The target was an ESX-1 secretion-associated protein with an EspA/EspE-like domain, from Actinomycetota, represented by this sequence: MSVIDAFLTTWSNARQTYGEGTPQTGAQYDNSSTLRGLQSTLESAALGPRWTGSAATEYDEANTEHRRVIGHLADLDRRLATEVDNSAQSVDAGRRNLDDLRKWVVDTANSVPPGENGALMRMVIAQKGLAELQEIMHRSNAESHAIGGRIRALEQEFRALGDQKFLH

The starting design was an 84-residue minibinder: ESEEEEEEEEEEAERLIEEAMARSRRIAELKAERRGASPEERERIDAEIRDLILAVAEEIIRAAILGSMARTREAADLLISVLQ

This is the structural model for those sequences.
Amino acid sequence: MSVIDAFLTTWSNARQTYGEGTPQTGAQYDNSSTLRGLQSTLESAALGPRWTGSAATEYDEANTEHRRVIGHLADLDRRLATEVDNSAQSVDAGRRNLDDLRKWVVDTANSVPPGENGALMRMVIAQKGLAELQEIMHRSNAESHAIGGRIRALEQEFRALGDQKFLH
Amino acid sequence: ESEEEEEEEEEEAERLIEEAMARSRRIAELKAERRGASPEERERIDAEIRDLILAVAEEIIRAAILGSMARTREAADLLISVLQ
Repeated sequence: MSVIDAFLTTWSNARQTYGEGTPQTGAQYDNSSTLRGLQSTLESAALGPRWTGSAATEYDEANTEHRRVIGHLADLDRRLATEVDNSAQSVDAGRRNLDDLRKWVVDTANSVPPGENGALMRMVIAQKGLAELQEIMHRSNAESHAIGGRIRALEQEFRALGDQKFLH
Repeated sequence: ESEEEEEEEEEEAERLIEEAMARSRRIAELKAERRGASPEERERIDAEIRDLILAVAEEIIRAAILGSMARTREAADLLISVLQ
């Protein structure tokens, strides 16, 4: 097995972890438009200036707090959608970088003398290819780790929002 | 274990929505009754409607939070599977 064949085997194993299907987009995770609609409905249910007293004050405070929580929830949903989009973009970029790398290795290896006269050149090409392969994978893994951390932080923010007591 | 917790949250979200729908129907009934009501009855009906609006809003918000938590867990699981 040539050194180029060894590279291609390693590349194939790495490339397989990125998959081939279209990644899910953030739109599938974003309810913010629906939540903004509910917020608007609650604004329409707010008291007019003619109703006063302690009962009116309590209702207005609860309505205001509900609208605030809905706005916060809509913002969090949009942030989740952004991270899902970031993940899709990271996968697409990694696939393109790996595919470009493979093309470069194959084309460059085909441009050197055949047989023993090109053996050292092919070894250098394979070494450069493997180094770039590892750099691409390390970058993709760092991106996934960062995105995963932000999604886990969002889960904690959703939980904290759910733990709040509503005023009325 | 985790799947059992998610199933319980889905069931709770469904219960909250069902309660919100029932209260919304009660609001519609009260609005119809209000049209022929005396001034004293209208005040009582309006107070009941406002209490129901607050309850419906809370139920919908709680159900929405549960849904967002479920989607967040799904998104996290998707990321792990792509780059393992």

The site was a long, mostly helical surface, and the binder laid its second helix along it. At one end the target offered Trp51 and Tyr59. Its middle was largely hydrophobic, with Leu73 and Phe158 near the charged Asp77 and Glu155, and further along came Ile147, Ile151 and Tyr18.

All structures, and every verdict on whether binding rose, fell or held, came from computation rather than measurement. Each candidate carried a few swaps in the binder and was compared with the template, the best design so far.

## Candidate 1

Ser68Arg/Thr72Asp/Ala76Trp was predicted to be very harmful. Binder Ser68 had hydrogen-bonded to target Asp77, and arginine did not keep that bond. Binder Thr72 had nestled among the target's Leu80, Ile151, Glu155 and Phe158, whereas aspartate found no steady partner, perhaps because a negative charge suited neither the greasy residues nor the glutamate. The tryptophan made no lasting contact either.

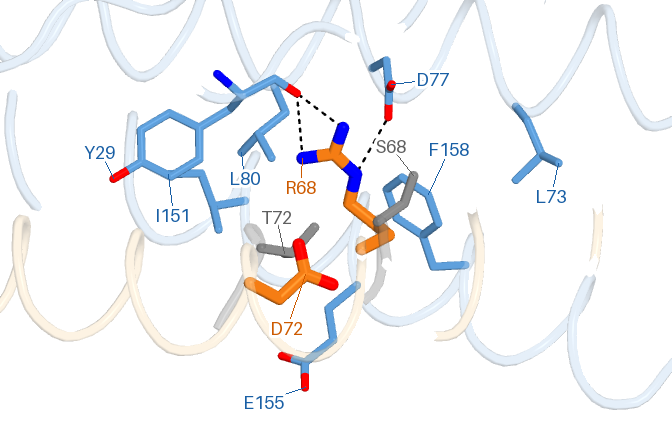
Ser68Arg and Thr72Asp are shown near target Asp77, Glu155 and Phe158, with old side chains gray, new ones orange and target residues blue. Here and below, any dashes link polar atoms that lie close in one sampled model; some don't hold up in repeat predictions, and the text doesn't count them.

## Candidate 2

With Glu58Leu/Leu79Gln, computed binding went down. Binder Leu79 had rested against target Ile147 and Ile151. Glutamine gave up Ile151 and hydrogen-bonded to target Ser87 and Ser144, bonds that may not have repaid the cost of taking an amide out of water. Binder position 58 meanwhile moved from target Phe166 to Leu167.

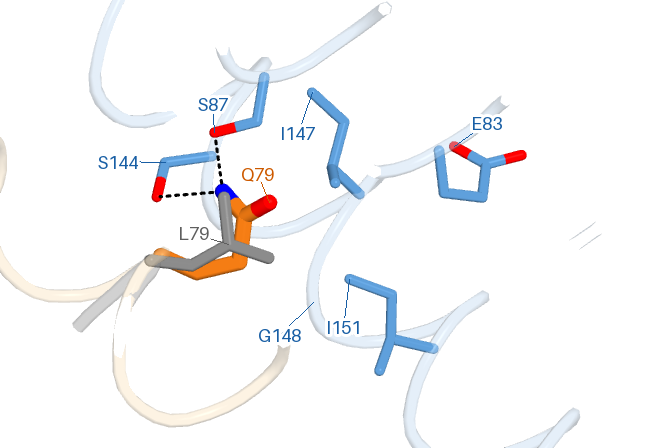
Leu79Gln is shown with target Ser87, Ser144, Ile147 and Ile151.

## Candidate 3

Arg50Ile/Ile61Thr/Leu79Gln greatly reduced predicted binding. Binder position 50 still touched target Trp51 and Tyr59, and the glutamine again reached the two serines. At binder position 61, threonine gained a hydrogen bond to target His66 but lost Ile70. Extra hydrogen bonds apparently could not make up for thinner hydrophobic packing.

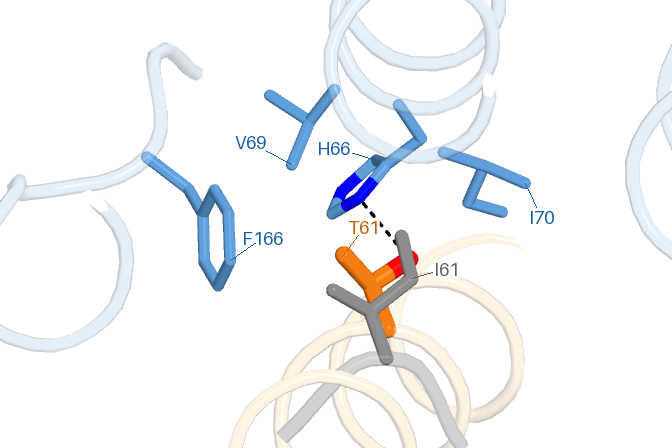
Ile61Thr appears among target His66, Val69, Ile70 and Phe166.

## Candidate 4

Next came Ala64Leu/Met69Arg/Leu79Ala, predicted to be severely damaging. The binder could not be placed reliably, so only the old contacts offered clues. Its Met69 had lain against target Phe158 and Arg159, where another arginine might be repelled, and alanine at 79 would cover less of the target's two isoleucines.

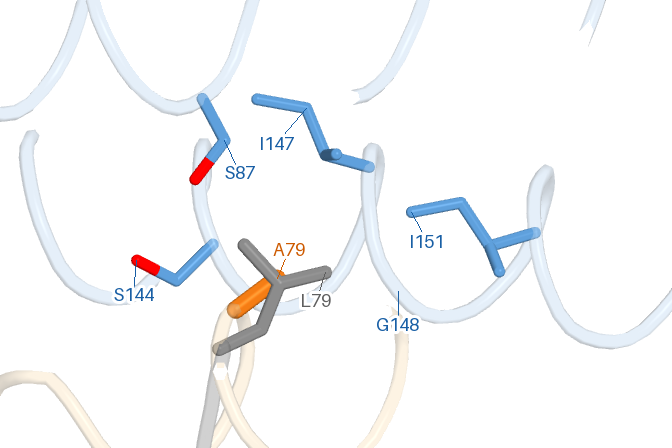
Leu79Ala is drawn beside target Ile147, Gly148 and Ile151.

## Candidate 5

Leu54Phe/Arg71Lys sent computed binding sharply down, and no trustworthy complex emerged. Binder Leu54 had fitted against target Tyr59, Ala62 and His66, possibly too snugly for a ring. Binder Arg71 had both leaned on target Tyr29 and formed a salt bridge with Asp77, a double role that lysine might not reproduce.

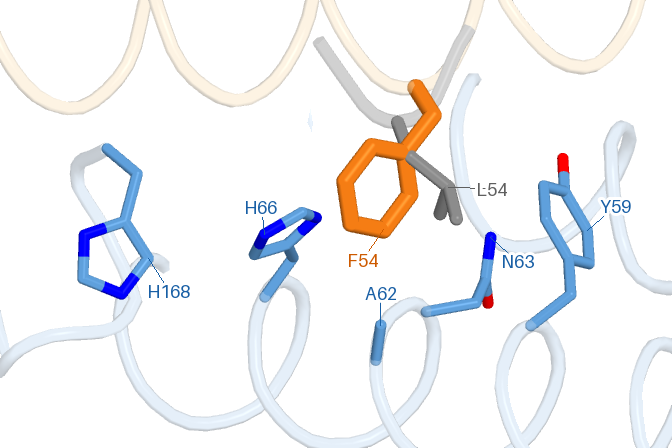
Leu54Phe is shown by target Tyr59, Ala62 and His66.

## Candidate 6

Arg35Glu/Arg42Lys/Ala64Leu was predicted to be harmful. Binder positions 35, in the first helix, and 42, in the second, had no steady target contact before or after. Position 64 grazed target Leu35 and Leu73, and as leucine merely brushed Leu38 too. These contacts did not explain the loss.

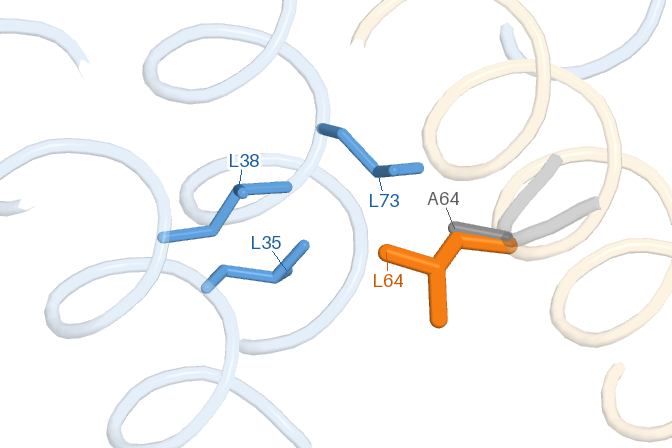
Ala64Leu appears with target Leu35, Leu38 and Leu73.

## Candidate 7

For Arg50Lys/Ala75Gly/Leu79Phe, predicted binding was much reduced. The lysine kept target Tyr59 but traded Trp51 for Leu47. Glycine lost the alanine's contact with target Tyr29, and phenylalanine lost the leucine's hold on target Ile147 and Ile151. A flexible glycine and a bulky ring one turn apart may have unseated this end of the helix.

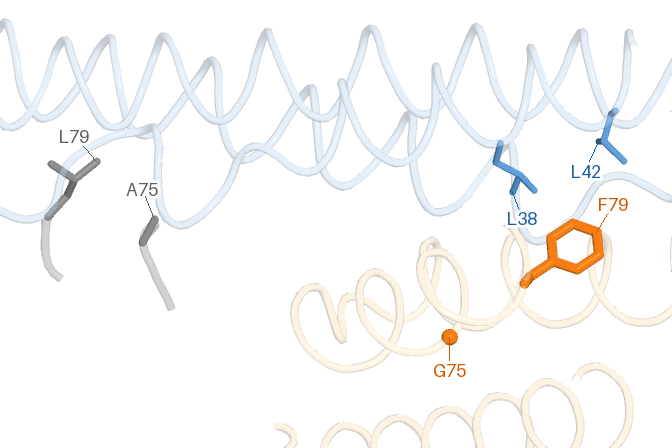
Leu79Phe and Ala75Gly are shown with target Leu38 and Leu42, the old binder overlaid on the new pose.

## Candidate 8

Arg62Leu/Ala64Tyr/Arg71His was predicted to be highly damaging, and the binder's position became uncertain. Its Arg62 had touched target Phe166. Histidine at 71, short and mostly neutral, was unlikely to preserve the salt bridge to target Asp77, while tyrosine at 64 may have crowded target Leu35 and Leu73.

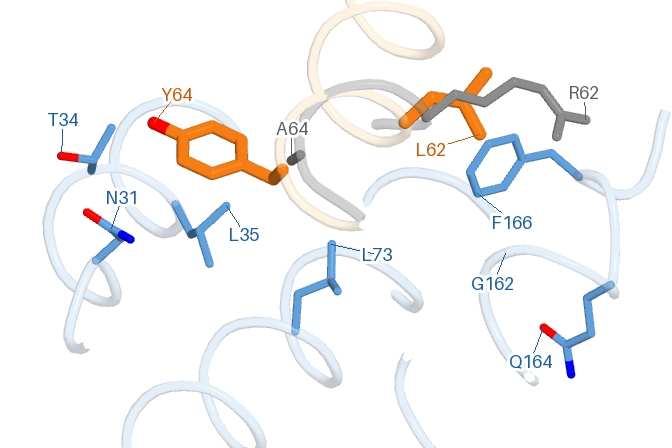
Ala64Tyr and Arg62Leu are drawn near target Leu35, Leu73 and Phe166.

## Candidate 9

After Arg62Trp/Ala64Met/Ala75Met, computed binding fell steeply, with no dependable structure to inspect. In the template these positions had faced target Phe166, the Leu35 and Leu73 pair, and Tyr29, respectively. Replacing two alanines with long side chains could have propped the helix away from the surface.

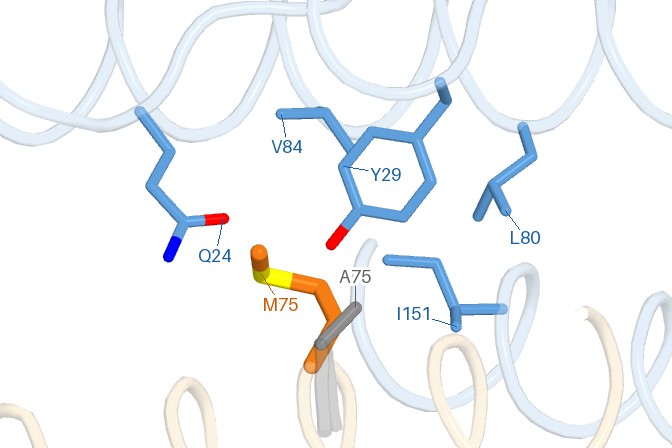
Ala75Met is shown among target Tyr29, Leu80, Val84 and Ile151.

## Candidate 10

Ile17Leu/Ala64Pro was predicted to do great harm. The binder sat differently: position 17 in its first helix, previously without a steady partner, now met target Gln134 and His138, while position 64 lost its light contacts. Proline cannot donate a backbone hydrogen bond and plausibly distorted the binding helix.

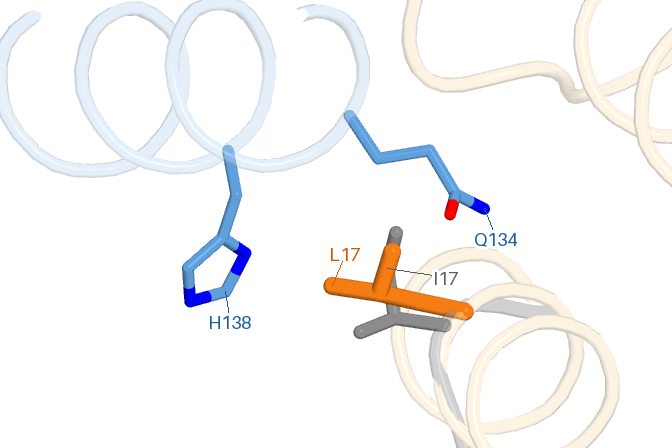
Ile17Leu appears by target Gln134 and His138, with the old binder superimposed on the new pose.

## Candidate 11

Leu54His/Glu74Met/Val82Met left predicted binding far lower, and the docking was unresolved. Histidine put a polar ring where leucine had met target Tyr59, Ala62 and His66. Binder Glu74 had only skimmed target Tyr29, and Val82, in the binder's tail, had touched target Val91. The blame could not be apportioned, and the starting design remained the template.

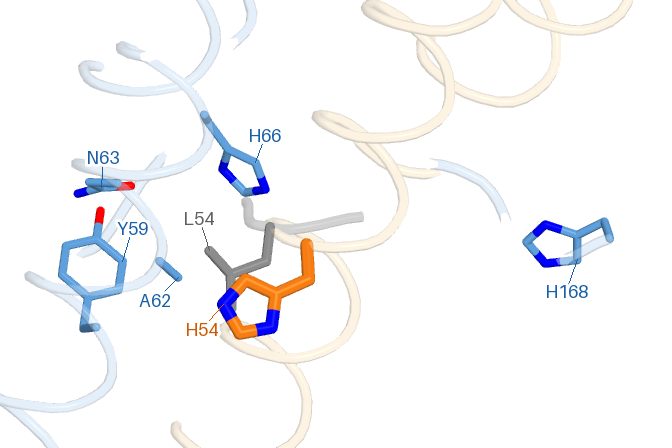
Leu54His is drawn with target Tyr59, Ala62 and His66.

## Candidate 12

With Ile53Glu/Leu79Val, computed binding went up. Binder Ile53 had hardly reached target Tyr59, whereas glutamate hydrogen-bonded to it. Valine at 79 kept target Ile147 and Ile151 and added Ser87 and Ser144. Nearby, binder Thr72 gained target Leu154 and binder Ala75 gained target Ile151, suggesting that a shorter but still hydrophobic side chain let the helix settle closer. Neither swap was tested alone, and both entered the template.

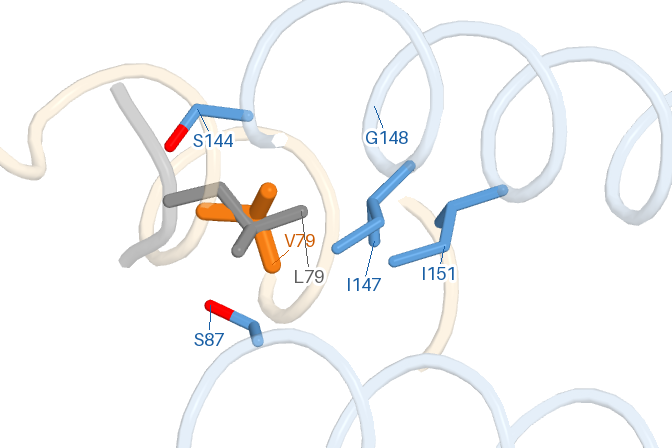
Leu79Val is shown among target Ser87, Ser144, Ile147 and Ile151.

## Candidate 13

Glu53Leu/Leu83Gln was predicted to be strongly damaging. Leucine at 53 erased the new hydrogen bond to target Tyr59. In the binder's tail, Leu83 had been tucked against target Thr17, Tyr18, Ser140 and Asn141, but glutamine touched only Ser144. The interface seemed to loosen at both ends.

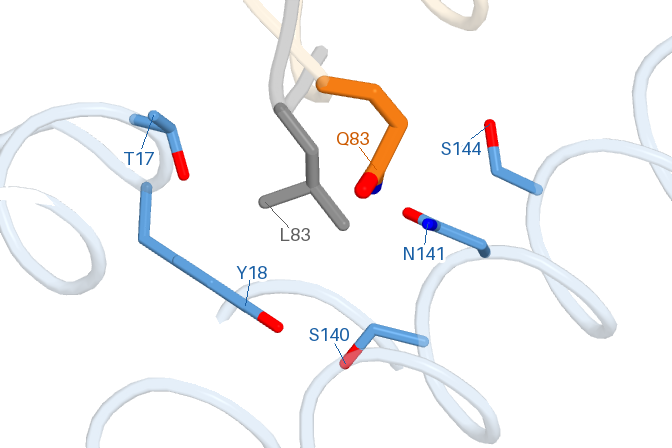
Leu83Gln appears beside target Thr17, Tyr18, Ser140, Asn141 and Ser144.

## Candidate 14

Glu48His/Ile65Arg/Ser68Asp reduced predicted binding. Binder position 48 stayed out of contact, and arginine at 65 retained target Leu73, Leu161 and Gly162 while bonding to the backbone of Phe158. Aspartate at 68, however, replaced a hydrogen bond to target Asp77 with a like charge, and binder Arg71 lost its salt bridge there. Repulsion was a likely cause.

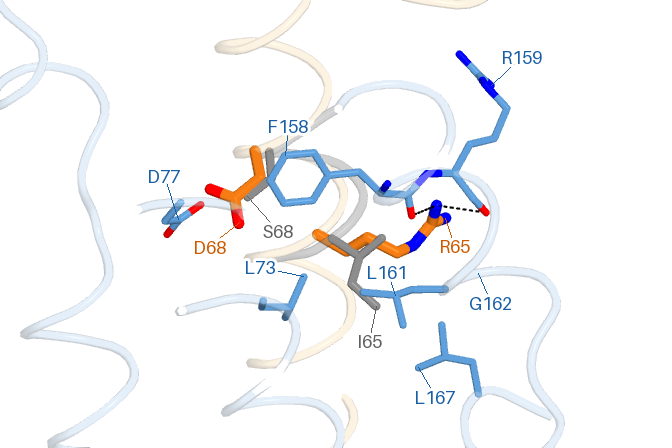
Ile65Arg and Ser68Asp are shown with target Leu73, Asp77, Phe158 and Leu161.

## Candidate 15

Glu58Gln/Thr72Ser/Ala76Glu was predicted to be advantageous. Binder Ala76 had scarcely met target Ile151; glutamate lay against it and formed a salt bridge with target Arg152, despite the like charge of nearby Glu155. Glutamine at 58 exchanged target Phe166 and His168 for Leu167, bonding to its backbone. Serine at 72 kept target Leu80, Glu155 and Phe158 but released Ile151 and Leu154. The new polar links may have outweighed that loss, and all three swaps joined the template.

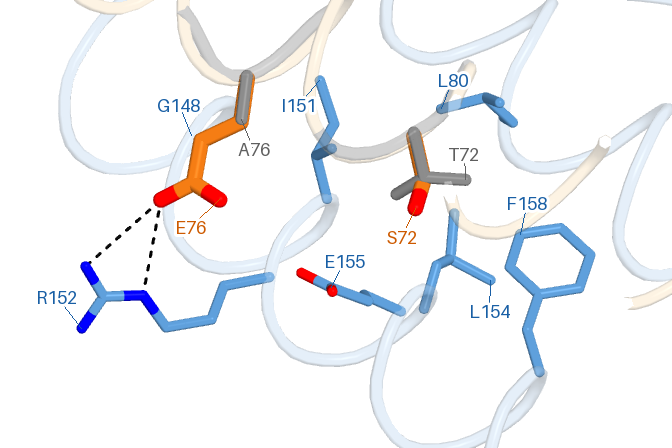
Thr72Ser and Ala76Glu are drawn near target Ile151, Arg152, Glu155 and Phe158.

## Candidate 16

Arg50Val/Leu54Ile/Glu74Arg left predicted binding essentially unchanged. Valine still covered target Trp51 and Tyr59, isoleucine kept target Tyr59 and Ala62, and position 74 remained peripheral. The hydrogen bonds from binder Glu53 and Gln58 disappeared, perhaps offset by new packing, such as binder Asp46 against target Trp51. These swaps were not carried forward.

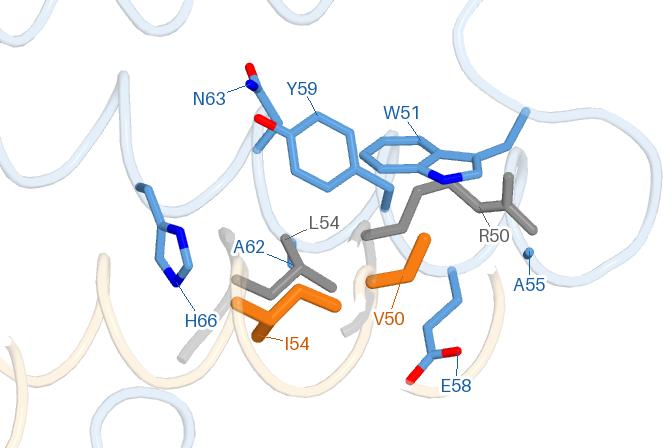
Leu54Ile and Arg50Val appear with target Trp51, Tyr59 and Ala62.

## Candidate 17

Leu54Ile/Ile80Asp was predicted to be tolerated, without clear gain. Isoleucine again preserved the leucine's contacts with target Tyr59 and Ala62. Binder position 80 went from grazing target Gly148 to grazing Arg152. Binder Glu53 traded its hydrogen bond to target Tyr59 for a salt bridge with the target's Arg50, possibly an even exchange. The template stayed as it was.

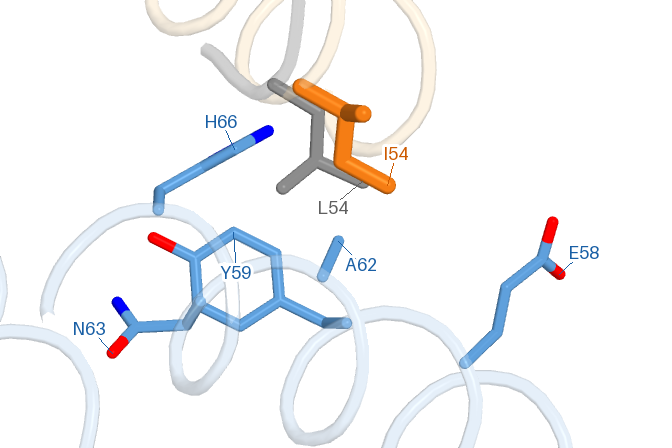
Leu54Ile is shown beside target Tyr59, Ala62 and His66.

## The design and its lessons

The best design was candidate 15, which carried Ile53Glu/Glu58Gln/Thr72Ser/Ala76Glu/Leu79Val. Its interface was confidently modelled, and its predicted binding was greatly improved over the start.

Its sequence was: ESEEEEEEEEEEAERLIEEAMARSRRIAELKAERRGASPEERERIDAEIRDLELAVAQEIIRAAILGSMARSREAEDLVISVLQ

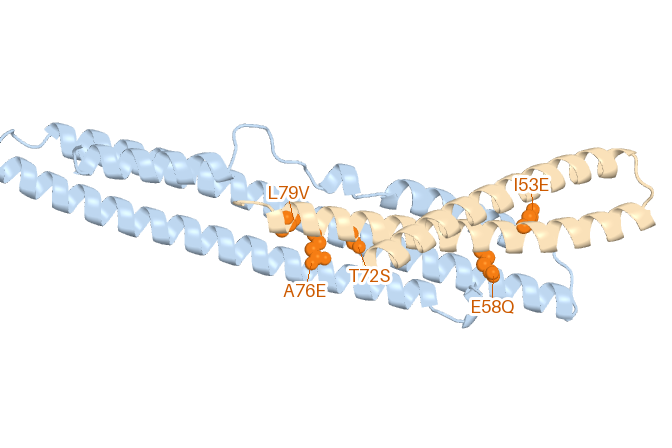
The whole final complex is shown with the target pale blue, the binder pale orange and the side chains that differ from the start as orange spheres.

So what did this target want? Swaps always came in groups, which made each positional lesson an inference. The predictions favored an unbroken helix with a hydrophobic face, built from binder Leu54, Ala57, Ile61, Ile65, Met69 and Val79 and followed by Leu83 in the tail. They favored compact residues along it: alanine at 64 and 75, serine or threonine at 72, and valine at 79. Isoleucine at 54 and valine at 50 were tolerated.

Around that face, they favored matched polar partners. Binder Ser68 and Arg71 engaged target Asp77, while binder Glu53, Gln58, Arg73, Glu76 and Glu9 met the target's Tyr59, Leu167 backbone, Glu155, Arg152 and Arg159, respectively. The changes to avoid, judging by the combinations that lowered predicted binding, were acids at binder positions 68 and 72, replacement of Arg71, rings at 54 or 79, bulk or proline at 64, and polar side chains at 61, 79 or 83.